The target is an RNA polymerase sigma-70 region 4 domain-containing protein from Prevotella.

Target sequence: MDDLSKELQDFLISMGKDEKRFGERLTGYTRQIINMLYSTDAQILEEYYGLFGQEPHRLDDLAHRYKVSPEIMQQGIEACLRKIAVSPEWQQIKPLTKLKAIRIK

Starting antibody Fv, with heavy (HC) and light (LC) chains each numbered sequentially: VH: EVQLVESGGGLVQPGGSLRLSCAASGFTLSFYIMHWVRQAPGKGLEWVASIRGPLGFTYYADSVKGRFTISADTSKNTAYLQMNSLRAEDTAVYYCAREEFDYPSPNAFGYWGQGTLVTVSS VL: DIQMTQSPSSLSASVGDRVTITCRASQSIFSYPAWYQQKPGKAPKLLIYSTSNLASGVPSRFSGSRSGTDFTLTISSLQPEDFATYYCQQQYRDEFTFGQGTKVEIK

Folding the sequences together gives this model.
């Protein structure tokens, strides 16, 4: 997996764990970018990373449900990450993913 | 080498049916997104249908929904387009094409067959 | 529905000329434009994918760019073998849309 795809994956993992950390604007942009994909690919990414109010699914469980090998499912997820990671649309919003929680409360 | 060979075109009356085949060689068809694209005589390209590799999901242009069905037979490494209720405006050369997975991941058709002509006429 | 308006519909140019073909999407969307070349009686050939990336074996005189909803194919120095029709294409979600084509004729 290339560095750009890995960077995007780390962001998606983080969003799945604590979506509220990122705010509604960045969450909305993330949804819009994922929706550029085929609708079925978007659904797989959302399920795998636990996005938008759902729990993450294990790779093996997704592969079983979609009736493919885990290797094929992994390759499909990586292709989707790569497609988003190199897009001008993602590169435009990527700086927003580096916002810090500045509030100390 | 990657090759796509369409077949099954011909002359058919309005309301008739045809089944097109796209025989693939040099790659495993079920790992790719396959497309049908048509071109009416003297006209531009029009996307018709897609089938997503091992998952089997299908997508159709509005102009053919309910009339055309894309499918694949992995044992024969072949994609199909079943065309029912054919109309004069379906007259075209029909190409099959493979979507590339090269990095960066393009929404682009890197390999095309040579096409098969479908003529819908009385 | 996303529509692609391609211009011009045809053009004539001399060998060595710089040629520019434009596709305009009907609205601002996230997309990955591609460009194809088609010669009479032949299948289309991929030239450009993801806005500006040259497909394998495509000469460097071809280039692609984007400004907003406008996508541009440029041939920096037209060659005799570049006589063809050119199509832009984009995908959004489950649908693909082609431009109507630009026929390039060599004087």

All structures and binding outcomes here are computed predictions, not measurements.

## Candidate 1

Mutating HC I to G at position 33 and Y to W at 59, with LC Y to F at 32 and R to H at 93, is predicted to strongly disfavor binding. In the parent, both HC residues pack against target Y38, while LC Y32 and R93 hydrogen-bond to target K83 and N35, respectively. The candidate has no reliable pose, and no single mutation can be blamed.

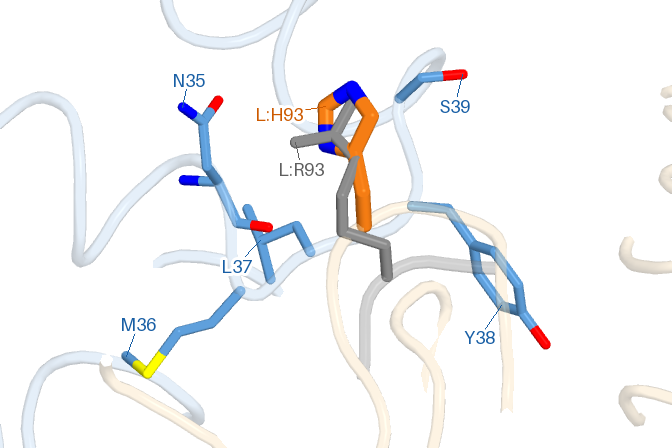
LC R to H at position 93 near target N35, M36 and S39, with the old side chain gray, the new one orange and target residues blue. Throughout, dashed lines are the polar contacts of just the one model drawn; some don't hold up in repeat predictions, and the text doesn't count them.

## Candidate 2

With HC P to L at position 54 and L to F at 55, plus LC Q to N at 91 and F to H at 96, the modelled candidate outperforms the parent. In CDR-H2, L54 now packs against target I72, and F55 extends from target V68 to I44, M73 and G76, a largely nonpolar patch suited to greasy side chains. In CDR-L3, H96 keeps the packing on target Y38 and adds a hydrogen bond, while N91 makes no lasting contact. Credit cannot be divided, and all four carry forward.

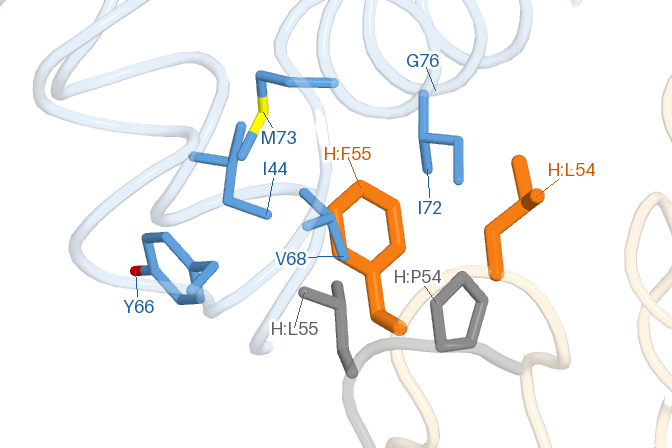
HC L to F at position 55 and P to L at 54, beside target I44, V68, I72 and M73.

## Candidate 3

In a word, the prediction for HC F to N at position 55 with LC Y to H at 32 is worse. Small, polar N55 only grazes the patch that the ring covered, and LC H32 gains little. HC D102 also loses a salt bridge to target R82. Lost packing may contribute, but neither mutation is isolated.

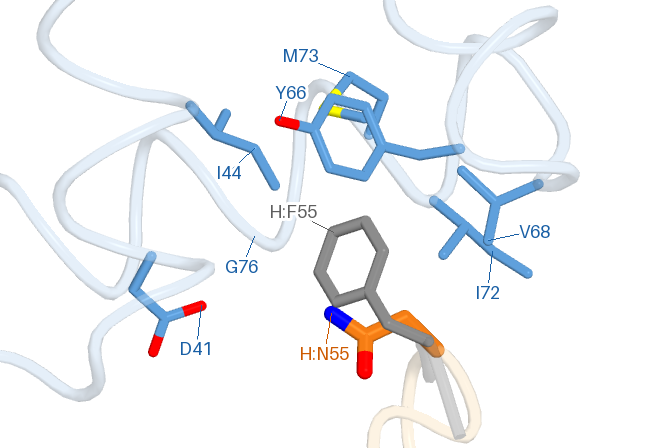
HC F to N at position 55, near target I44, V68 and I72.

## Candidate 4

The predicted effect of LC R to I at position 93 is weaker binding. This CDR-L3 arginine hydrogen-bonds to target N35 and lies against N35 and S39. Isoleucine holds no steady contact, presumably lacking the reach and the hydrogen-bond donors for this polar stretch.

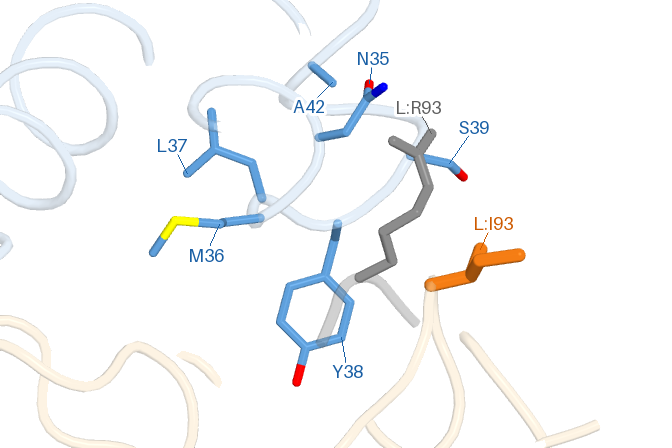
LC R to I at position 93, near target N35 and S39.

## Candidate 5

HC E to L at position 99 with LC D to V at 94 is predicted to heavily disfavor binding. In the parent, CDR-H3 E99 hydrogen-bonds to target Y38 and pairs with target K83, while CDR-L3 D94 hydrogen-bonds to target S39. Neither nonpolar replacement can make those side-chain bonds, and no dependable pose emerges.

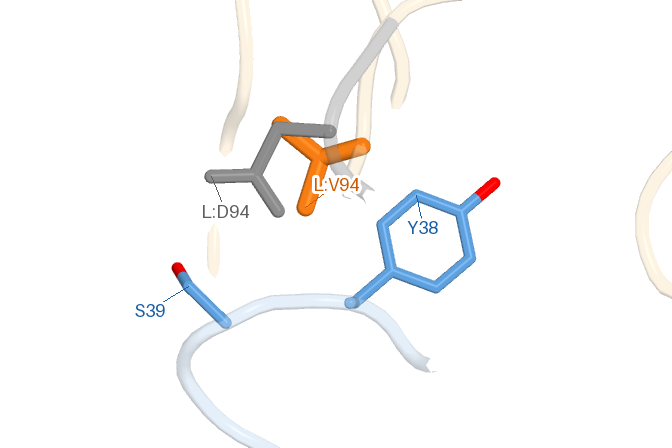
LC D to V at position 94, laid onto the parent's pose beside target Y38 and S39.

## Candidate 6

The form with HC R to E at position 52 is predicted to perform better than the parent. This CDR-H2 mutation trades a salt bridge with target D41 for a nearby like charge, which should ordinarily repel. HC F55 gains packing on target D41 and LC D94 on target S39, but polar bonds from HC Y59 and D102 disappear. The contacts do not explain the gain. This becomes the parent.

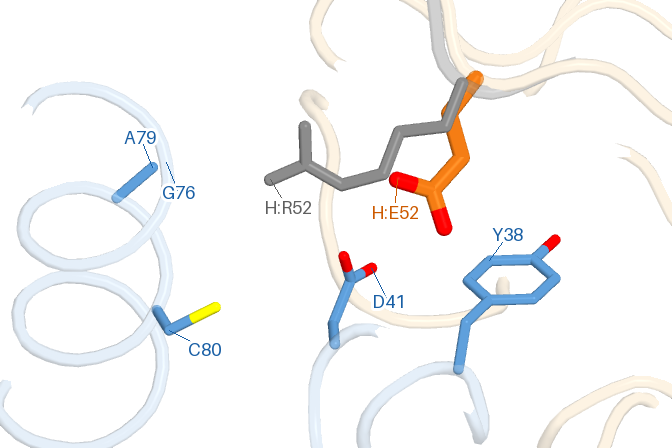
HC R to E at position 52, near target Y38 and D41.

## Candidate 7

LC D to V at position 94, on its own, is best summed up as far worse in the model. Aspartate bonds to both the backbone and the side chain of target S39, and with valine the complex has no credible pose. D94 appears to be a polar anchor, and its loss could alone account for candidate 5.

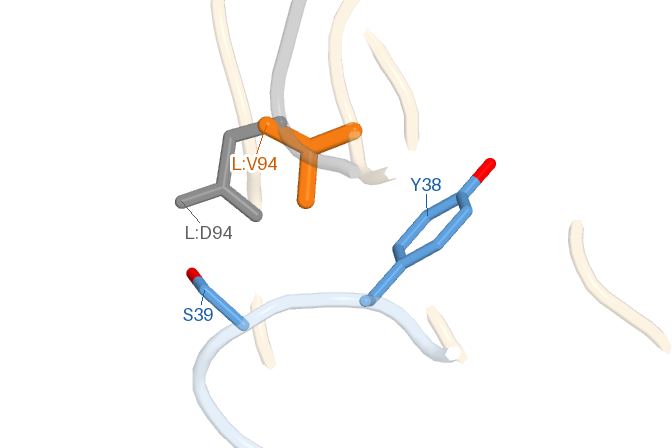
LC D to V at position 94, beside target Y38 and S39.

## Candidate 8

HC F to V at position 55 with F to L at 57 is expected to make binding much weaker. The parent's two CDR-H2 rings flank target I44, with F57 also resting on target T40 and Y66. Smaller aliphatic side chains offer less surface, which may be why the candidate cannot be placed reliably.

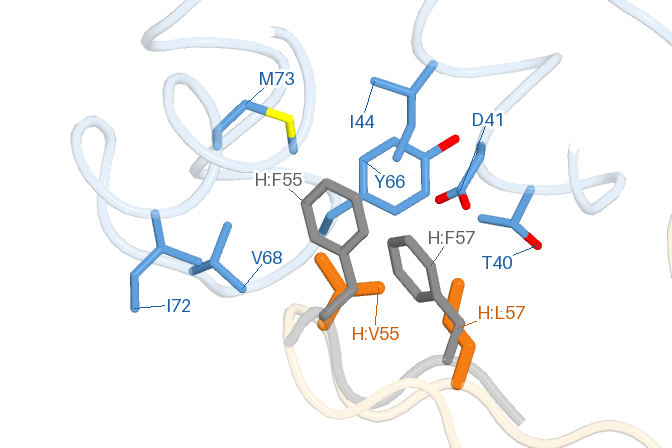
HC F to V at position 55 and F to L at 57, near target T40, I44 and Y66.

## Candidate 9

Combining HC F to I at position 57, Y to P at 59 and P to G at 106 with LC D to K at 94 is predicted to sharply disfavor binding. The rings that packed on target Y66 and Y38 are gone, and the partner of target S39 reverses charge. HC P106 had only brushed target M36. The pose is too uncertain to assign new contacts.

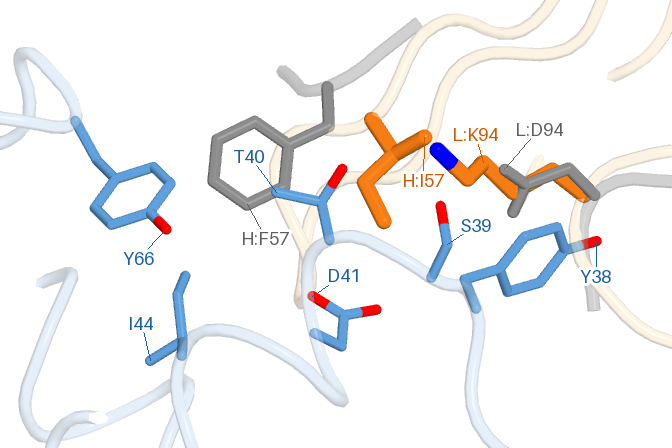
HC F to I at position 57 and LC D to K at 94, laid onto the parent's pose near target S39, T40 and Y66.

## Candidate 10

With HC E to S at position 52 and Y to A at 103, the modelled candidate performs worse than the parent. S52 removes the like charge beside target D41 without forming a stable contact, and CDR-H3 A103 packs on target V86 where tyrosine had no steady partner. Both look harmless, so the contacts leave the decline unexplained.

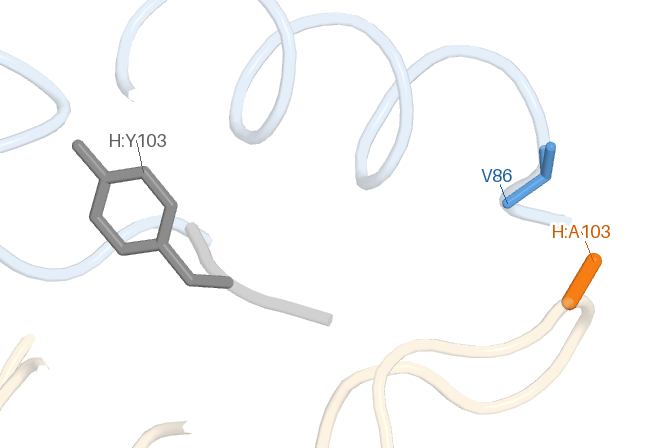
HC Y to A at position 103 beside target V86, with the parent laid onto the new pose.

## Candidate 11

For HC F to L at position 57, F to Y at 101 and S to Y at 105, with LC R to K at 93, the computed verdict is much worse. No trustworthy pose remains. Besides losing the F57 ring, the candidate adds bulk where CDR-H3 met target K83. Lysine keeps the charge of LC R93 but lacks the guanidinium group suited to bonding with target N35. Any of these could contribute.

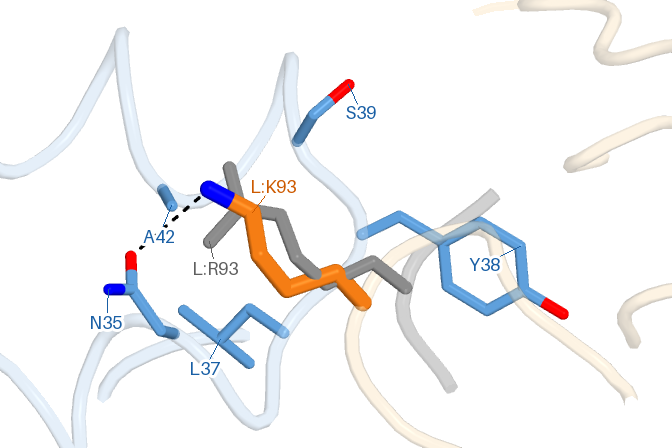
LC R to K at position 93, near target N35 and S39.

## Candidate 12

The predicted effect of HC I to V at position 33 with LC S to L at 31 is stronger binding. In CDR-H1, the smaller valine still packs on target Y38, while neither CDR-L1 residue holds a steady contact. LC R93 gains a hydrogen bond to the backbone of target N35, hinting at a subtle adjustment in fit. Both mutations join the parent.

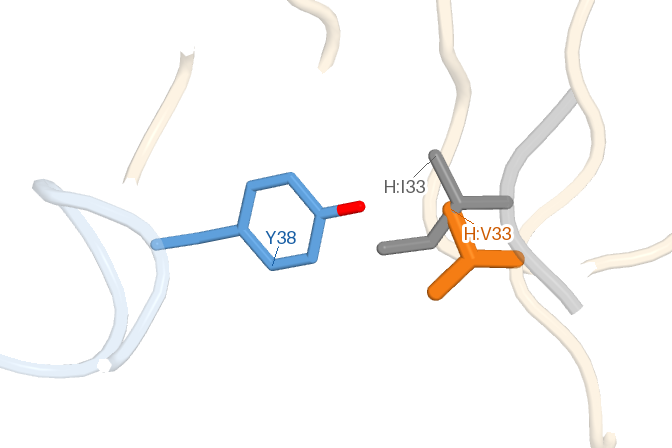
HC I to V at position 33, beside target Y38.

## Candidate 13

HC F to Y at position 55, F to L at 57, Y to L at 59 and S to T at 105 together greatly disfavor predicted binding. Y55 still occupies the nonpolar patch, L59 still meets target Y38, and T105 remains peripheral. L57, however, keeps target T40 while losing I44 and Y66, a plausible source of the drop.

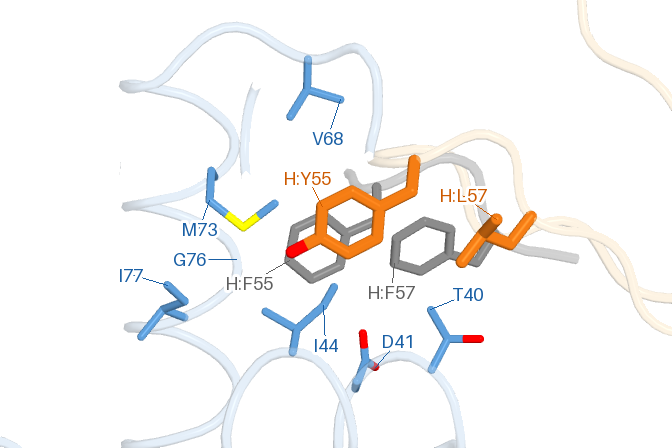
HC F to Y at position 55 and F to L at 57, near target T40, I44 and V68.

## Candidate 14

The form with HC E to N at position 52, F to L at 55 and E to D at 99, plus LC Y to L at 32, is predicted to perform far below the parent. The pose shifts. N52 skims target D41, L55 packs only on target V68, and the shorter D99 loses target Y38. LC L32 largely lets go of target E89. New contacts from HC Y59 and P104 apparently do not compensate.

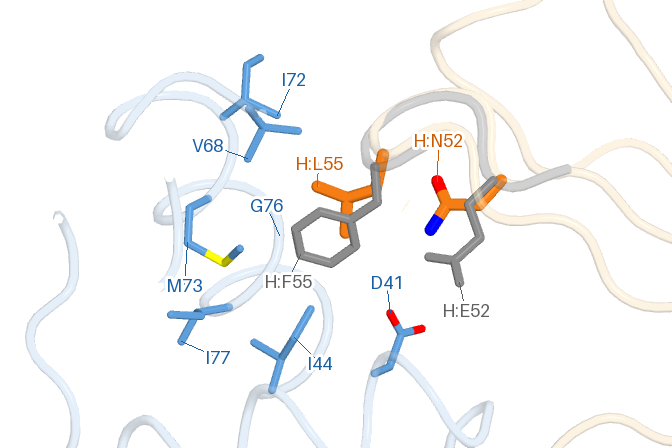
HC F to L at position 55 and E to N at 52, near target D41, I44 and V68.

## Candidate 15

One word covers the prediction for HC F to I at position 57 and S to T at 105, with LC Y to E at 92 and H to K at 96: worse. Like leucine, I57 retains only target T40, and T105 makes no stable contact. In CDR-L3, E92 loses most of tyrosine's packing on target N35 and M36, and K96 touches target Y38 without histidine's hydrogen bond. These losses probably outweigh new CDR-H3 packing on target R82 and K83.

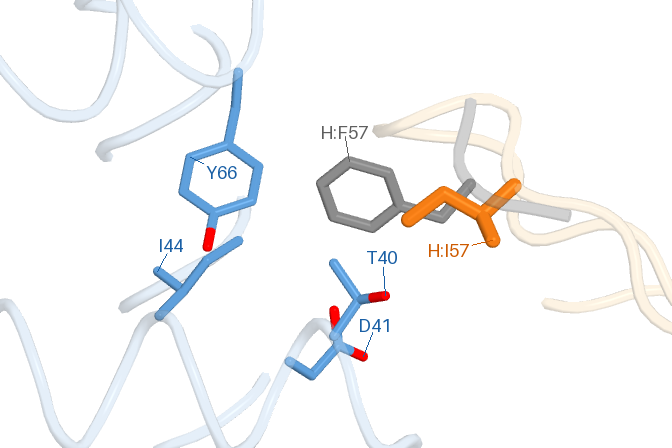
HC F to I at position 57, near target T40, I44 and Y66.

## Candidate 16

HC E to R at position 99 is expected to leave binding neither stronger nor weaker. Arginine gives up the hydrogen bond and packing with target Y38 and brings a like charge near target K83. New packing by HC E52, HC P104 and LC Y32 may offset this. Glutamate seems dispensable, though the parent keeps it.

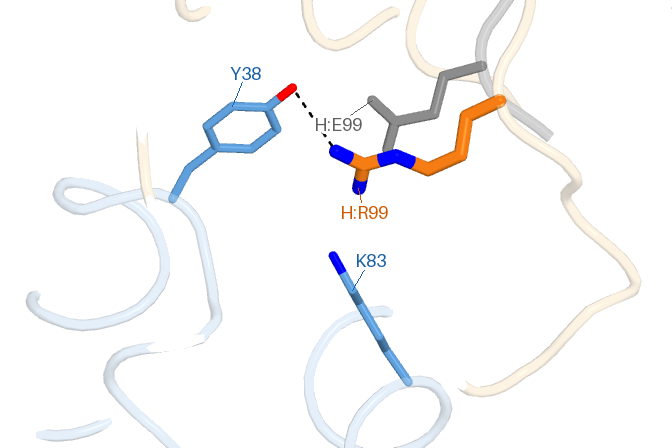
HC E to R at position 99, near target Y38 and K83.

## Candidate 17

HC F to L at position 57, alone, is predicted to strongly disfavor binding. The parent's ring spans target T40, I44 and Y66, and with leucine no convincing pose is found. Hydrophobicity alone seems insufficient, and a broad, flat ring is probably needed. This mutation could account for much of the decline in candidates 8, 11 and 13.

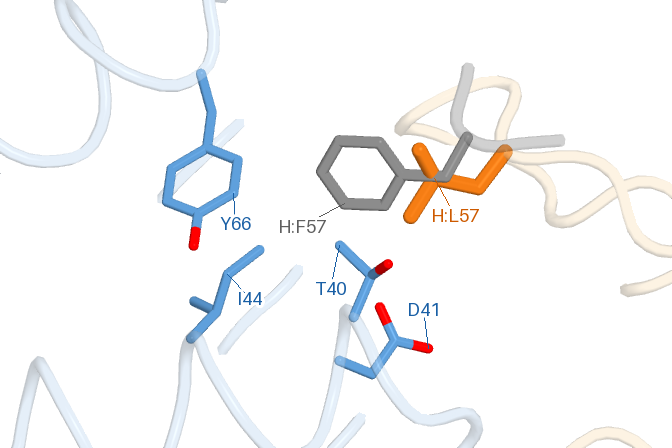
HC F to L at position 57, near target T40, I44 and Y66.

## Candidate 18

With HC F to N at position 55, E to Y at 99 and Y to S at 103, plus LC F to K at 30, the modelled candidate beats the parent. Y99 preserves the hydrogen bond to target Y38, and HC E52 gains packing there. CDR-L1 K30 gives up packing on target Q32, I33 and M36 but stays against E89, whose charge it complements. N55 again only grazes its patch and S103 loses target V86, so the contacts explain the gain poorly. All four carry forward, showing that the ring at HC 55 is not required in this combination.

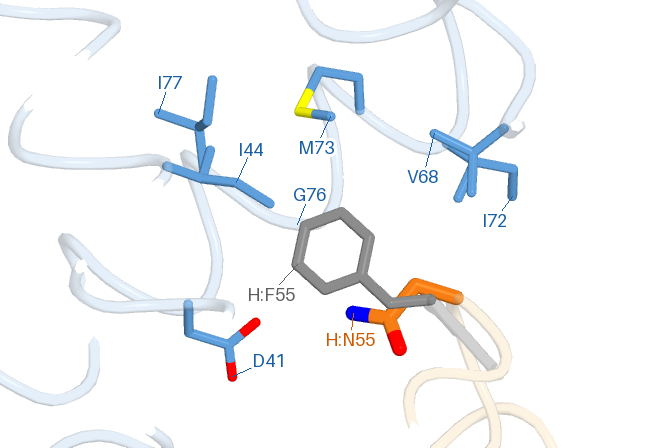
HC F to N at position 55, near target D41, V68 and I72.

## What the predictions favor

Candidate 18 is the best overall, with a confidently modelled interface and predicted binding far better than the start.

Final sequence: VH: EVQLVESGGGLVQPGGSLRLSCAASGFTLSFYVMHWVRQAPGKGLEWVASIEGLNGFTYYADSVKGRFTISADTSKNTAYLQMNSLRAEDTAVYYCARYEFDSPSPNAFGYWGQGTLVTVSS VL: DIQMTQSPSSLSASVGDRVTITCRASQSIKLYPAWYQQKPGKAPKLLIYSTSNLASGVPSRFSGSRSGTDFTLTISSLQPEDFATYYCQQNYRDEHTFGQGTKVEIK

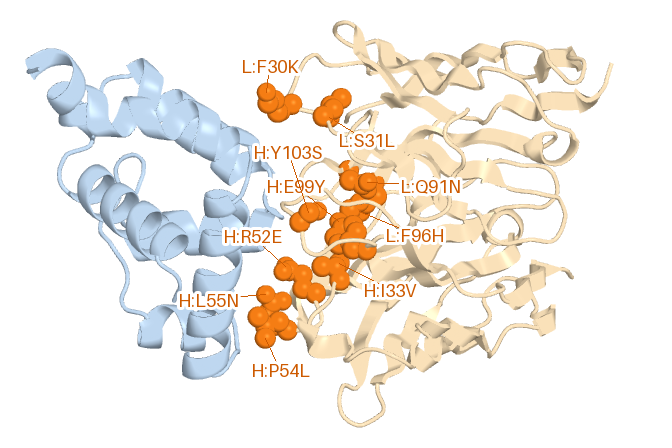
The final complex, with the target pale blue, the binder pale orange and side chains that differ from the start as orange spheres.

The clearest preferences come from single mutations. The predictions favor phenylalanine at HC 57 against target T40, I44 and Y66, aspartate at LC 94 bonding to target S39, and arginine at LC 93 reaching target N35. Avoid aliphatic replacements at these positions.

Target Y38, in a loop, is a hub. The best design surrounds it with packing from HC V33, E52 and Y59 and hydrogen bonds from HC Y99 and LC H96. At the edges, HC L54 covers target I72, LC Y92 and Y32 pack on target M36, and LC K30 and Y32 meet target E89. Most of these were changed only in groups, so their individual worth is less certain.

HC 55 and 99 accept quite different side chains, depending on context. Avoid choosing by charge pairing alone: at HC 52, the predictions favor glutamate over arginine even beside target D41.